# Designing a minibinder for cytochrome b-c1 complex subunit 7

The target is subunit 7 of the cytochrome b-c1 complex from Oomycota, part of the mitochondrial respiratory chain. Its binding site is mostly helical, combining the N-terminal helix, the stretch that follows it and a later helix.

Target sequence: MVLGQIAKLYQKSVAKQLRQLGLRYDDALVETAEVQRAVHWLNRDQSLARTRRLSRAADLSFKRAYLPEEIQNIQEPFNFYLQDKVAEATELADERNKLTKW

The starting binder, with two helices and 63 residues: SEEELLKILKEMIKENKKRLKELMKKFRKEGLSREEVIKALRELIQMMINNLEAFEELEKNEQ

Computed backbone of the complex, before any changes:
Amino acid sequence: MVLGQIAKLYQKSVAKQLRQLGLRYDDALVETAEVQRAVHWLNRDQSLARTRRLSRAADLSFKRAYLPEEIQNIQEPFNFYLQDKVAEATELADERNKLTKW
Amino acid sequence: SEEELLKILKEMIKENKKRLKELMKKFRKEGLSREEVIKALRELIQMMINNLEAFEELEKNEQ
Repeated sequence: MVLGQIAKLYQKSVAKQLRQLGLRYDDALVETAEVQRAVHWLNRDQSLARTRRLSRAADLSFKRAYLPEEIQNIQEPFNFYLQDKVAEATELADERNKLTKW
Repeated sequence: SEEELLKILKEMIKENKKRLKELMKKFRKEGLSREEVIKALRELIQMMINNLEAFEELEKNEQ
């Protein structure tokens, strides 16, 4: 119960920092082979948007600035746009390992 | 205790904010490339995400 409340408070803090730079959770995933494949599978609009979010975050960091509060509020830090693709890439890698292990 | 856990949480939040501000100062002062900046931001955010996942795992074990 208490740890659940603490985890939610920490989650809110992380979400705030992501919104300040216009980043999403999945923008920060460790680039394992599976994540790299998932990124490769993004459609053009998703891929371009991801690149623009990362570039904008870098520019903001250079300026020591954050997005205006109005813009922060419409960000979607927990839009997990890679999760299904990462799961699929992991399943294919597991399948390949079974075949090559033989 | 609950009070000590809340104190630890507040200190972690303050440290995350401090590290981001220090990183932003470093980017500007040292003239890092855009790609170096993006990599450093990912590493900082990944540390925060790892901490969140650790809290969620502890919550599961507490039931």

All structures and binding effects described here are computed predictions, and none has been measured. Each variant adds binder substitutions to the best design so far and is compared with it.

## The middle of the binder and its N-terminus

What happens with M24Q/R42L, a substitution on each helix?

This variant scores far above the start, and both substitutions carry forward. On helix 1, Met24 lies against the target's Ser61, Arg64 and Tyr66, whereas Gln24 hydrogen-bonds to Ser61. On helix 2, Leu42 keeps arginine's packing against target Ala28 and Leu54. It gives up a salt bridge to Glu31 and a hydrogen bond to the Asp27 backbone, but also removes a positive charge near target Arg50. Less repulsion and the new bond to Ser61 may both contribute, though their effects cannot be separated.

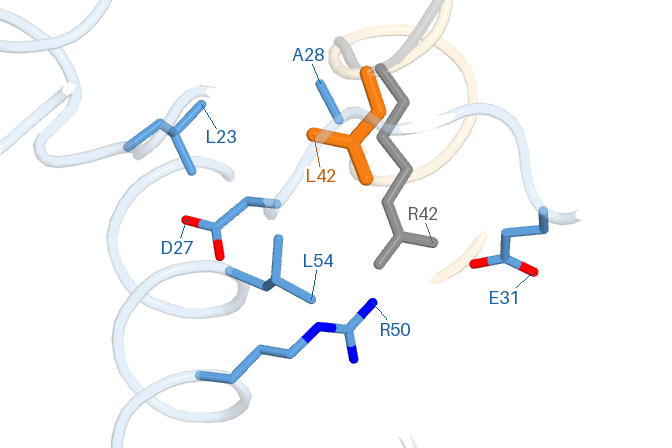
R42L, with the old side chain gray, the new one orange, and target residues including Ala28, Glu31, Arg50 and Leu54 blue. These views use one predicted model apiece and draw its polar contacts as dashes; only those that persist from model to model count as bonds in the text.

How does E2K, at the start of helix 1, fare?

It scores far below the best design so far. Glu2 only grazes the target's Val2, and Lys2 makes fuller contact. Elsewhere, hydrogen bonds appear while binder Phe55 loses its packing against target Tyr10. These shifts do not clearly explain so large a drop.

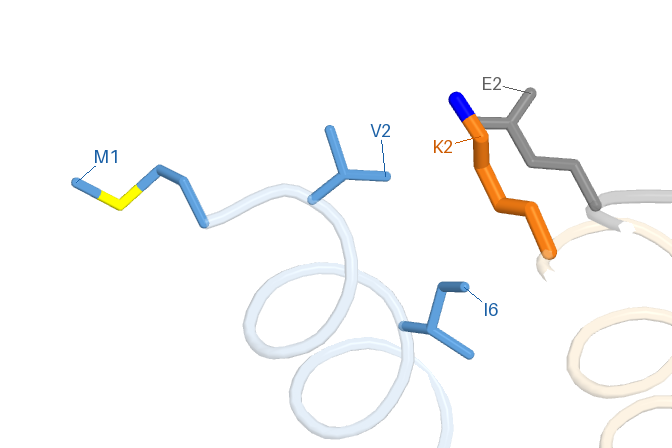
E2K beside the target's Met1, Val2 and Ile6.

What does L9R do, further along that helix?

It is predicted to be very harmful. Leu9 nestles among the target's Ile6, Leu9 and Tyr10, and with arginine the binder can no longer be placed reliably. The likely cause is the cost of burying a charge in a hydrophobic patch.

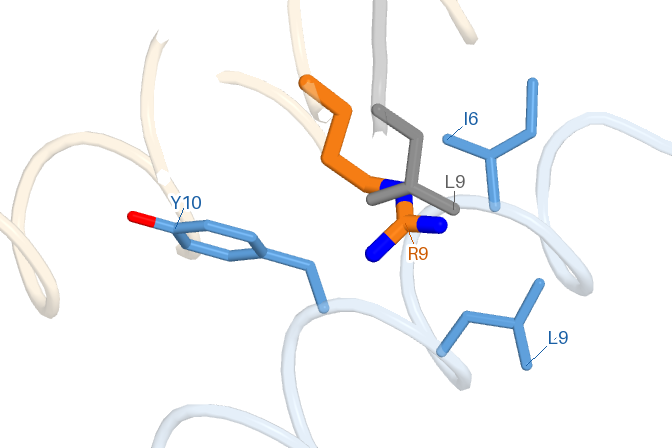
L9R with target residues Ile6, Leu9 and Tyr10.

## The target-facing sides of both helices

What about I38Y/F55M, both on helix 2?

The pair scores far below the best design so far. Ile38 rests on the target's Leu54 and Ala58, and Phe55 covers its Ile6, Ala7 and Tyr10. The variant's binding mode is uncertain. Tyrosine may be too bulky, or flexible methionine may be a poor replacement for a flat ring.

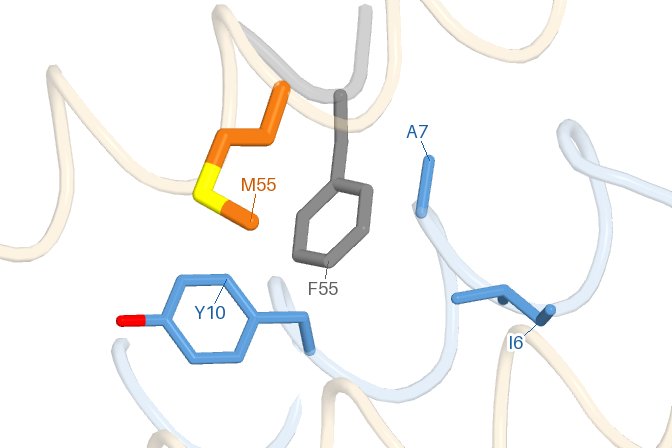
F55M, laid onto the earlier design's pose, near target Ile6, Ala7 and Tyr10.

How does the design respond to N16H, midway along helix 1?

This substitution is predicted to be harmful. His16 keeps asparagine's hydrogen bond to the target's Tyr10 and adds packing there, and binder Asn51 also bonds to that tyrosine. However, binder Gln24 loses its hydrogen bond to target Ser61, so the larger side chain may disturb the fit further along.

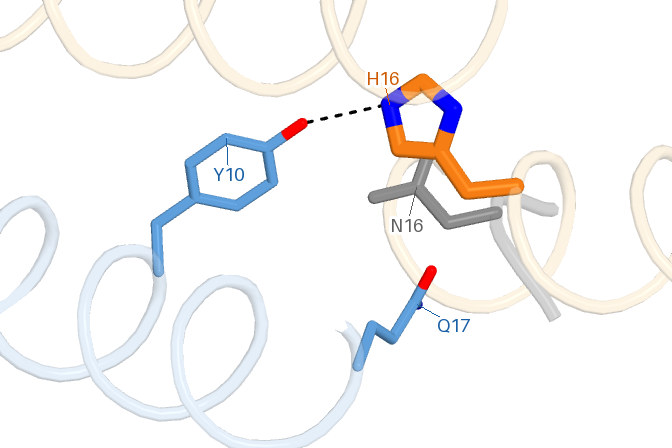
N16H with the target's Tyr10 and Gln17.

What comes of combining L9R/L20Q?

The result scores far below the best design so far, with no dependable model of the complex. Binder Leu20 only brushes the target's Gln17, Leu21 and Tyr66 beforehand. Since L9R alone causes a large drop, the effect of glutamine at position 20 remains unknown.

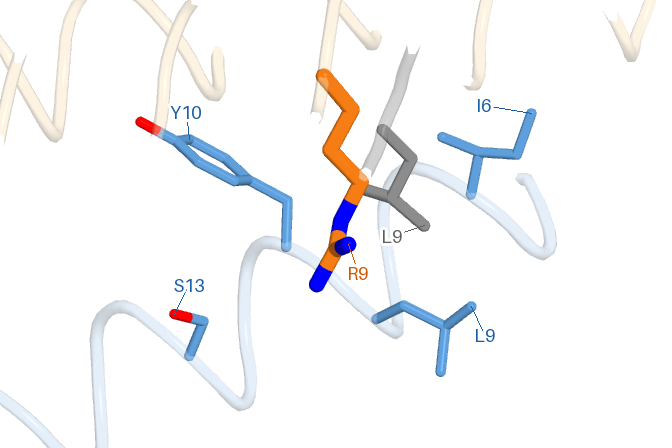
L9R among target Ile6, Leu9, Tyr10 and Ser13.

Where does Q24T/R28E, late in helix 1, leave the design?

It scores far below the best design so far. Gln24 hydrogen-bonds to the target's Ser61, and Arg28 to the backbone of its Phe62, despite lying near target Arg64. Glutamate might ease that repulsion, but it cannot donate a hydrogen bond, and threonine may be too short to reach Ser61. The variant's placement is too uncertain to check either idea.

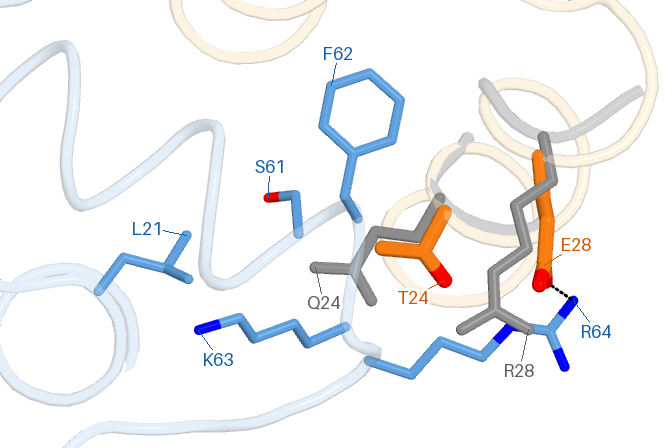
Q24T/R28E near the target's Ser61, Phe62, Lys63 and Arg64.

What is the effect of L5M, early in helix 1?

It is predicted to be harmless, but brings no clear gain and is not kept. Leucine and methionine both contact the target's Leu3 and Ile6, suggesting that either hydrophobic side chain can fill this space.

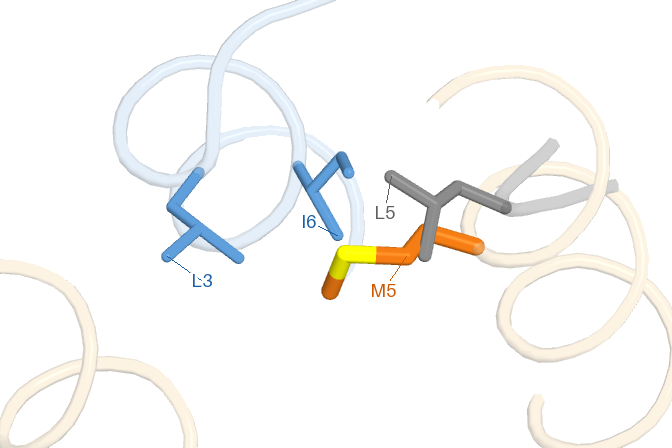
L5M against target Leu3 and Ile6.

How does I13W/Q24N turn out?

This helix 1 pair is predicted to be very harmful. Ile13 sits against the target's Tyr10 and Ser13, where tryptophan may lack room. Asparagine keeps the amide of Gln24 but is one carbon shorter, which could cost the bond to target Ser61. No reliable bound arrangement emerges, and either substitution could be responsible.

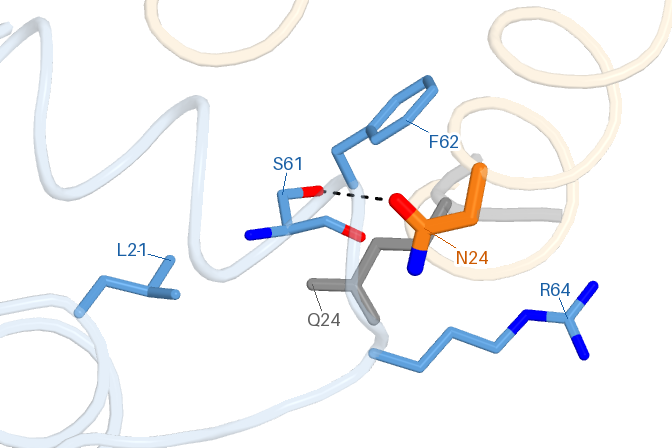
Q24N with the target's Leu21, Ser61, Phe62 and Arg64.

And Q24Y/F55I?

This variant scores far below the best design so far, and its position on the target is unresolved. A large ring replaces the amide that bonds to target Ser61, while a smaller, branched side chain replaces the ring over target Ile6, Ala7 and Tyr10. Either could spoil the match in shape.

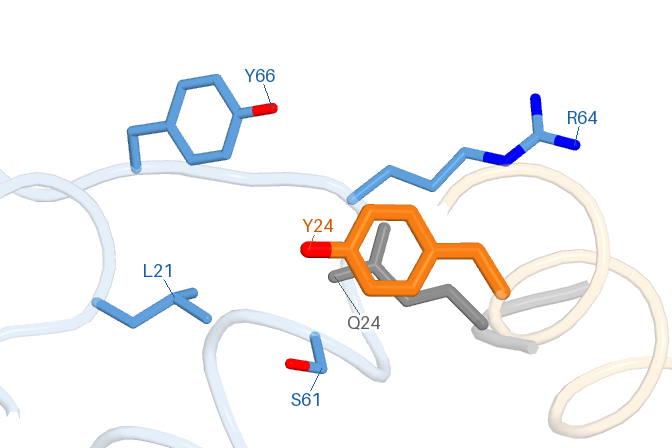
Q24Y near target Leu21, Ser61, Arg64 and Tyr66.

## Charged positions at the interface

What does E2R/R34K do to the prediction?

It scores about level with the best design so far and is not carried forward. At the start of helix 2, Lys34 preserves arginine's salt bridge to the target's Asp59 and still hydrogen-bonds to Ser55, so either positive residue seems to serve. Arg2 skims target Gln5 and Ile6 instead of Val2. Its tolerance here suggests that positive charge alone does not explain the E2K result.

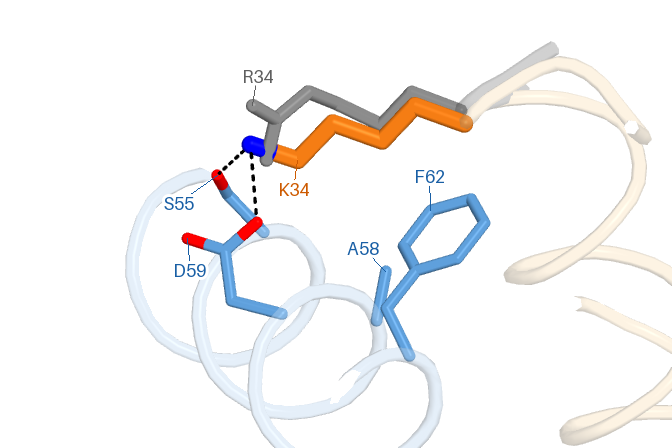
R34K with the target's Ser55, Ala58, Asp59 and Phe62.

How does K17E/E53S compare?

The pair is predicted to be harmless, without earning a place in the design. Position 17, on helix 1, hardly meets the target's Gln17 with either charge. On helix 2, Ser53 loses glutamate's hydrogen bond to target Tyr25. That bond may matter little, or a new one between binder Asn51 and target Tyr10 may compensate.

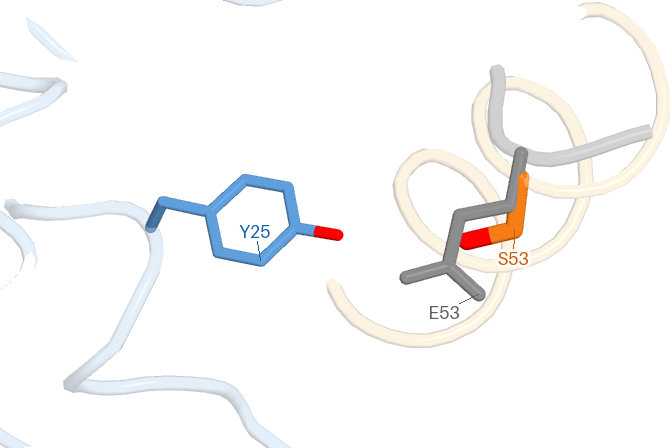
E53S beside target Tyr25.

## The nonpolar face of helix 2

What follows from I45V/L58Y?

The variant scores below the best design so far. Val45 still meets the target's Leu18 and Ala28, and Tyr58 engages its Leu3 more fully than leucine does. Other contacts shift, with binder Leu41 leaving target Leu21 and binder Phe55 leaving target Ile6. Looser hydrophobic packing is a plausible cause, but cannot be assigned to one substitution.

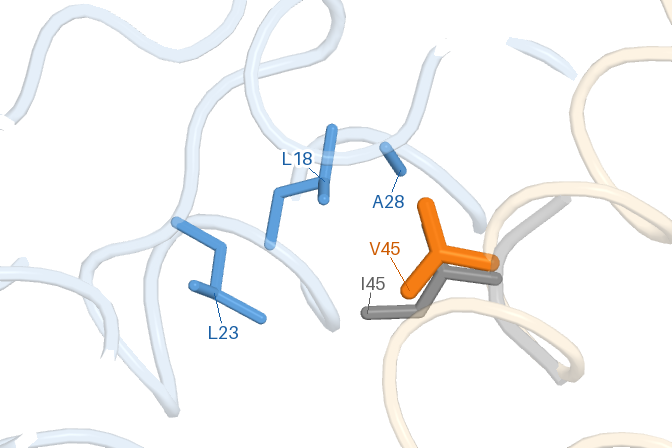
I45V among the target's Leu18, Leu23 and Ala28.

What does L52F bring?

It is predicted to be very harmful. Phe52 touches the same target residues as Leu52, Tyr10 and Gln11, so the contacts offer no clear explanation. The rigid ring may simply fit less comfortably.

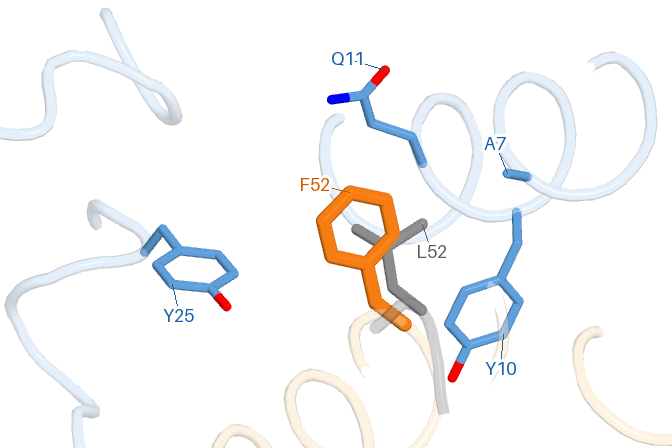
L52F with target Ala7, Tyr10, Gln11 and Tyr25.

How about I49V, a turn earlier?

It scores far below the best design so far. Both side chains lean on the target's Tyr25, and no contact is lost elsewhere. Valine, one carbon smaller, may cover the ring less well, but the size of the drop is unexplained.

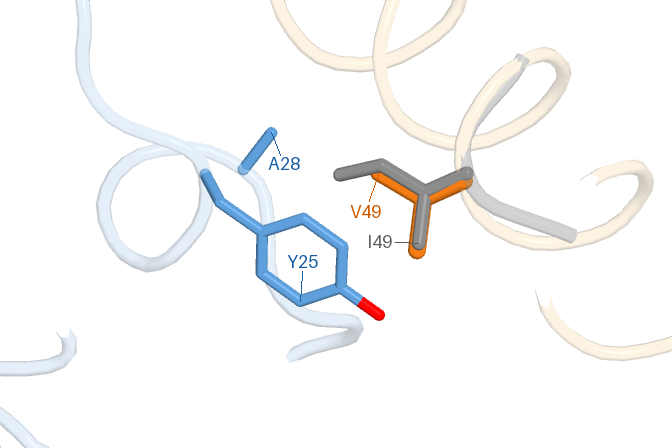
I49V next to the target's Tyr25 and Ala28.

## Along the target's helices

What happens with N16D?

It scores above the best design so far and takes its place. Asp16 retains the hydrogen bond to the target's Tyr10 and adds packing against it. Binder Asn51 also bonds to Tyr10, and binder Glu59 reaches target Leu3. The same Tyr10 contacts appear with histidine, so the advantage more likely lies in aspartate being both compact and a strong hydrogen-bond acceptor.

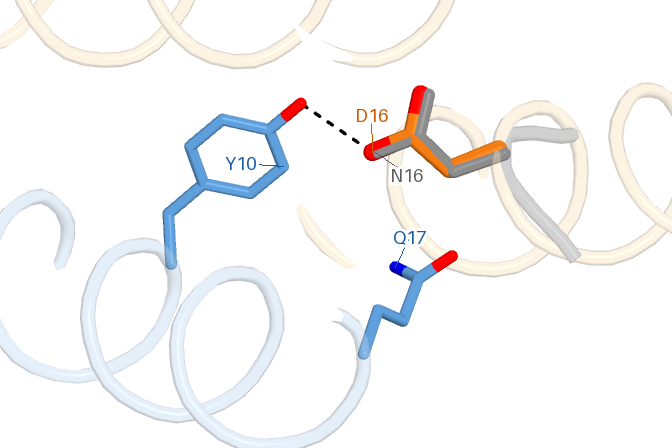
N16D with target Tyr10 and Gln17.

With Asp16 in place, how does L6F/V37I fare?

The pair is predicted to be helpful, and both substitutions are kept. On helix 1, Leu6 scarcely reaches the target's Ile6, whereas Phe6 spreads across its Gln5, Ile6 and Leu9. On helix 2, Ile37 keeps valine's contacts with target Ala58 and Phe62, although binder Phe27 loses touch with Phe62. Both larger side chains may bury more nonpolar surface, and neither is tested alone.

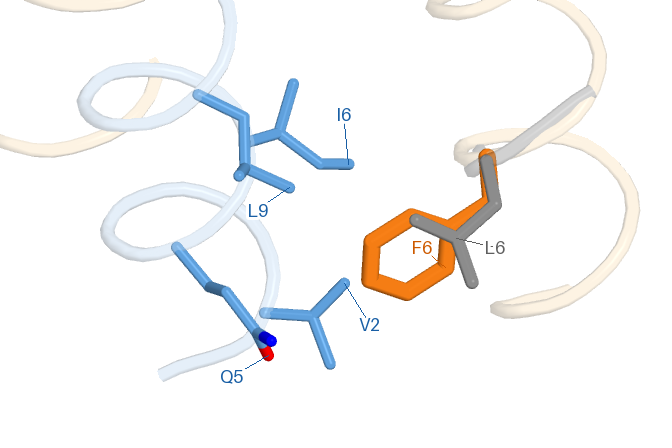
L6F near the target's Val2, Gln5, Ile6 and Leu9.

## The interface as a whole

The best design overall carries L6F/N16D/M24Q/V37I/R42L. It scores far above the start, and its interface is predicted with confidence.

Final sequence: SEEELFKILKEMIKEDKKRLKELQKKFRKEGLSREEIIKALLELIQMMINNLEAFEELEKNEQ

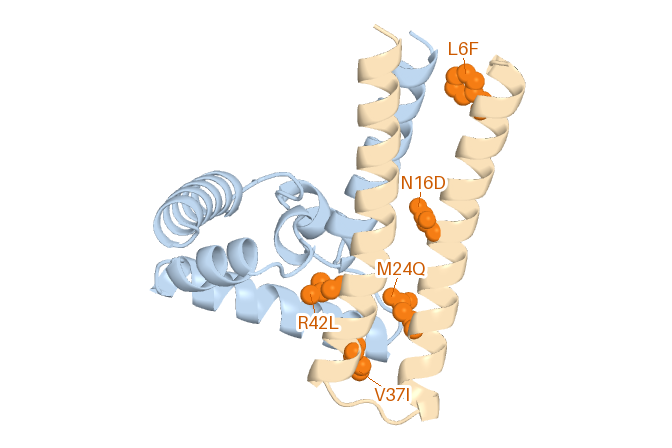
The final complex, with the target pale blue, the binder pale orange and side chains that differ from the start as orange spheres.

What does this target want from a binder?

The predictions favor a closely fitted hydrophobic face. The binder's Phe6, Leu9, Ile13, Leu52 and Phe55 cover the target's N-terminal helix. Binder Leu42, Ile45 and Ile49 meet the region around target Tyr25 and Ala28, while binder Ile37 and Ile38 lie on the later helix. Single substitutions support Leu9, Ile49 and Leu52 most directly, and the evidence for the others comes from pairs.

The favored polar groups each have a partner on the target: aspartate at position 16 for Tyr10, glutamine at 24 for Ser61, and arginine or lysine at 34 for Asp59.

The predictions argue against lysine at binder position 2, arginine at 9, histidine at 16, valine at 49 and phenylalanine at 52. Every variant replacing Gln24 or Phe55 also scores far below its parent, though always with a second substitution. Along the hydrophobic face, size and shape appear to matter too, since keeping a side chain nonpolar does not ensure that predicted binding is preserved.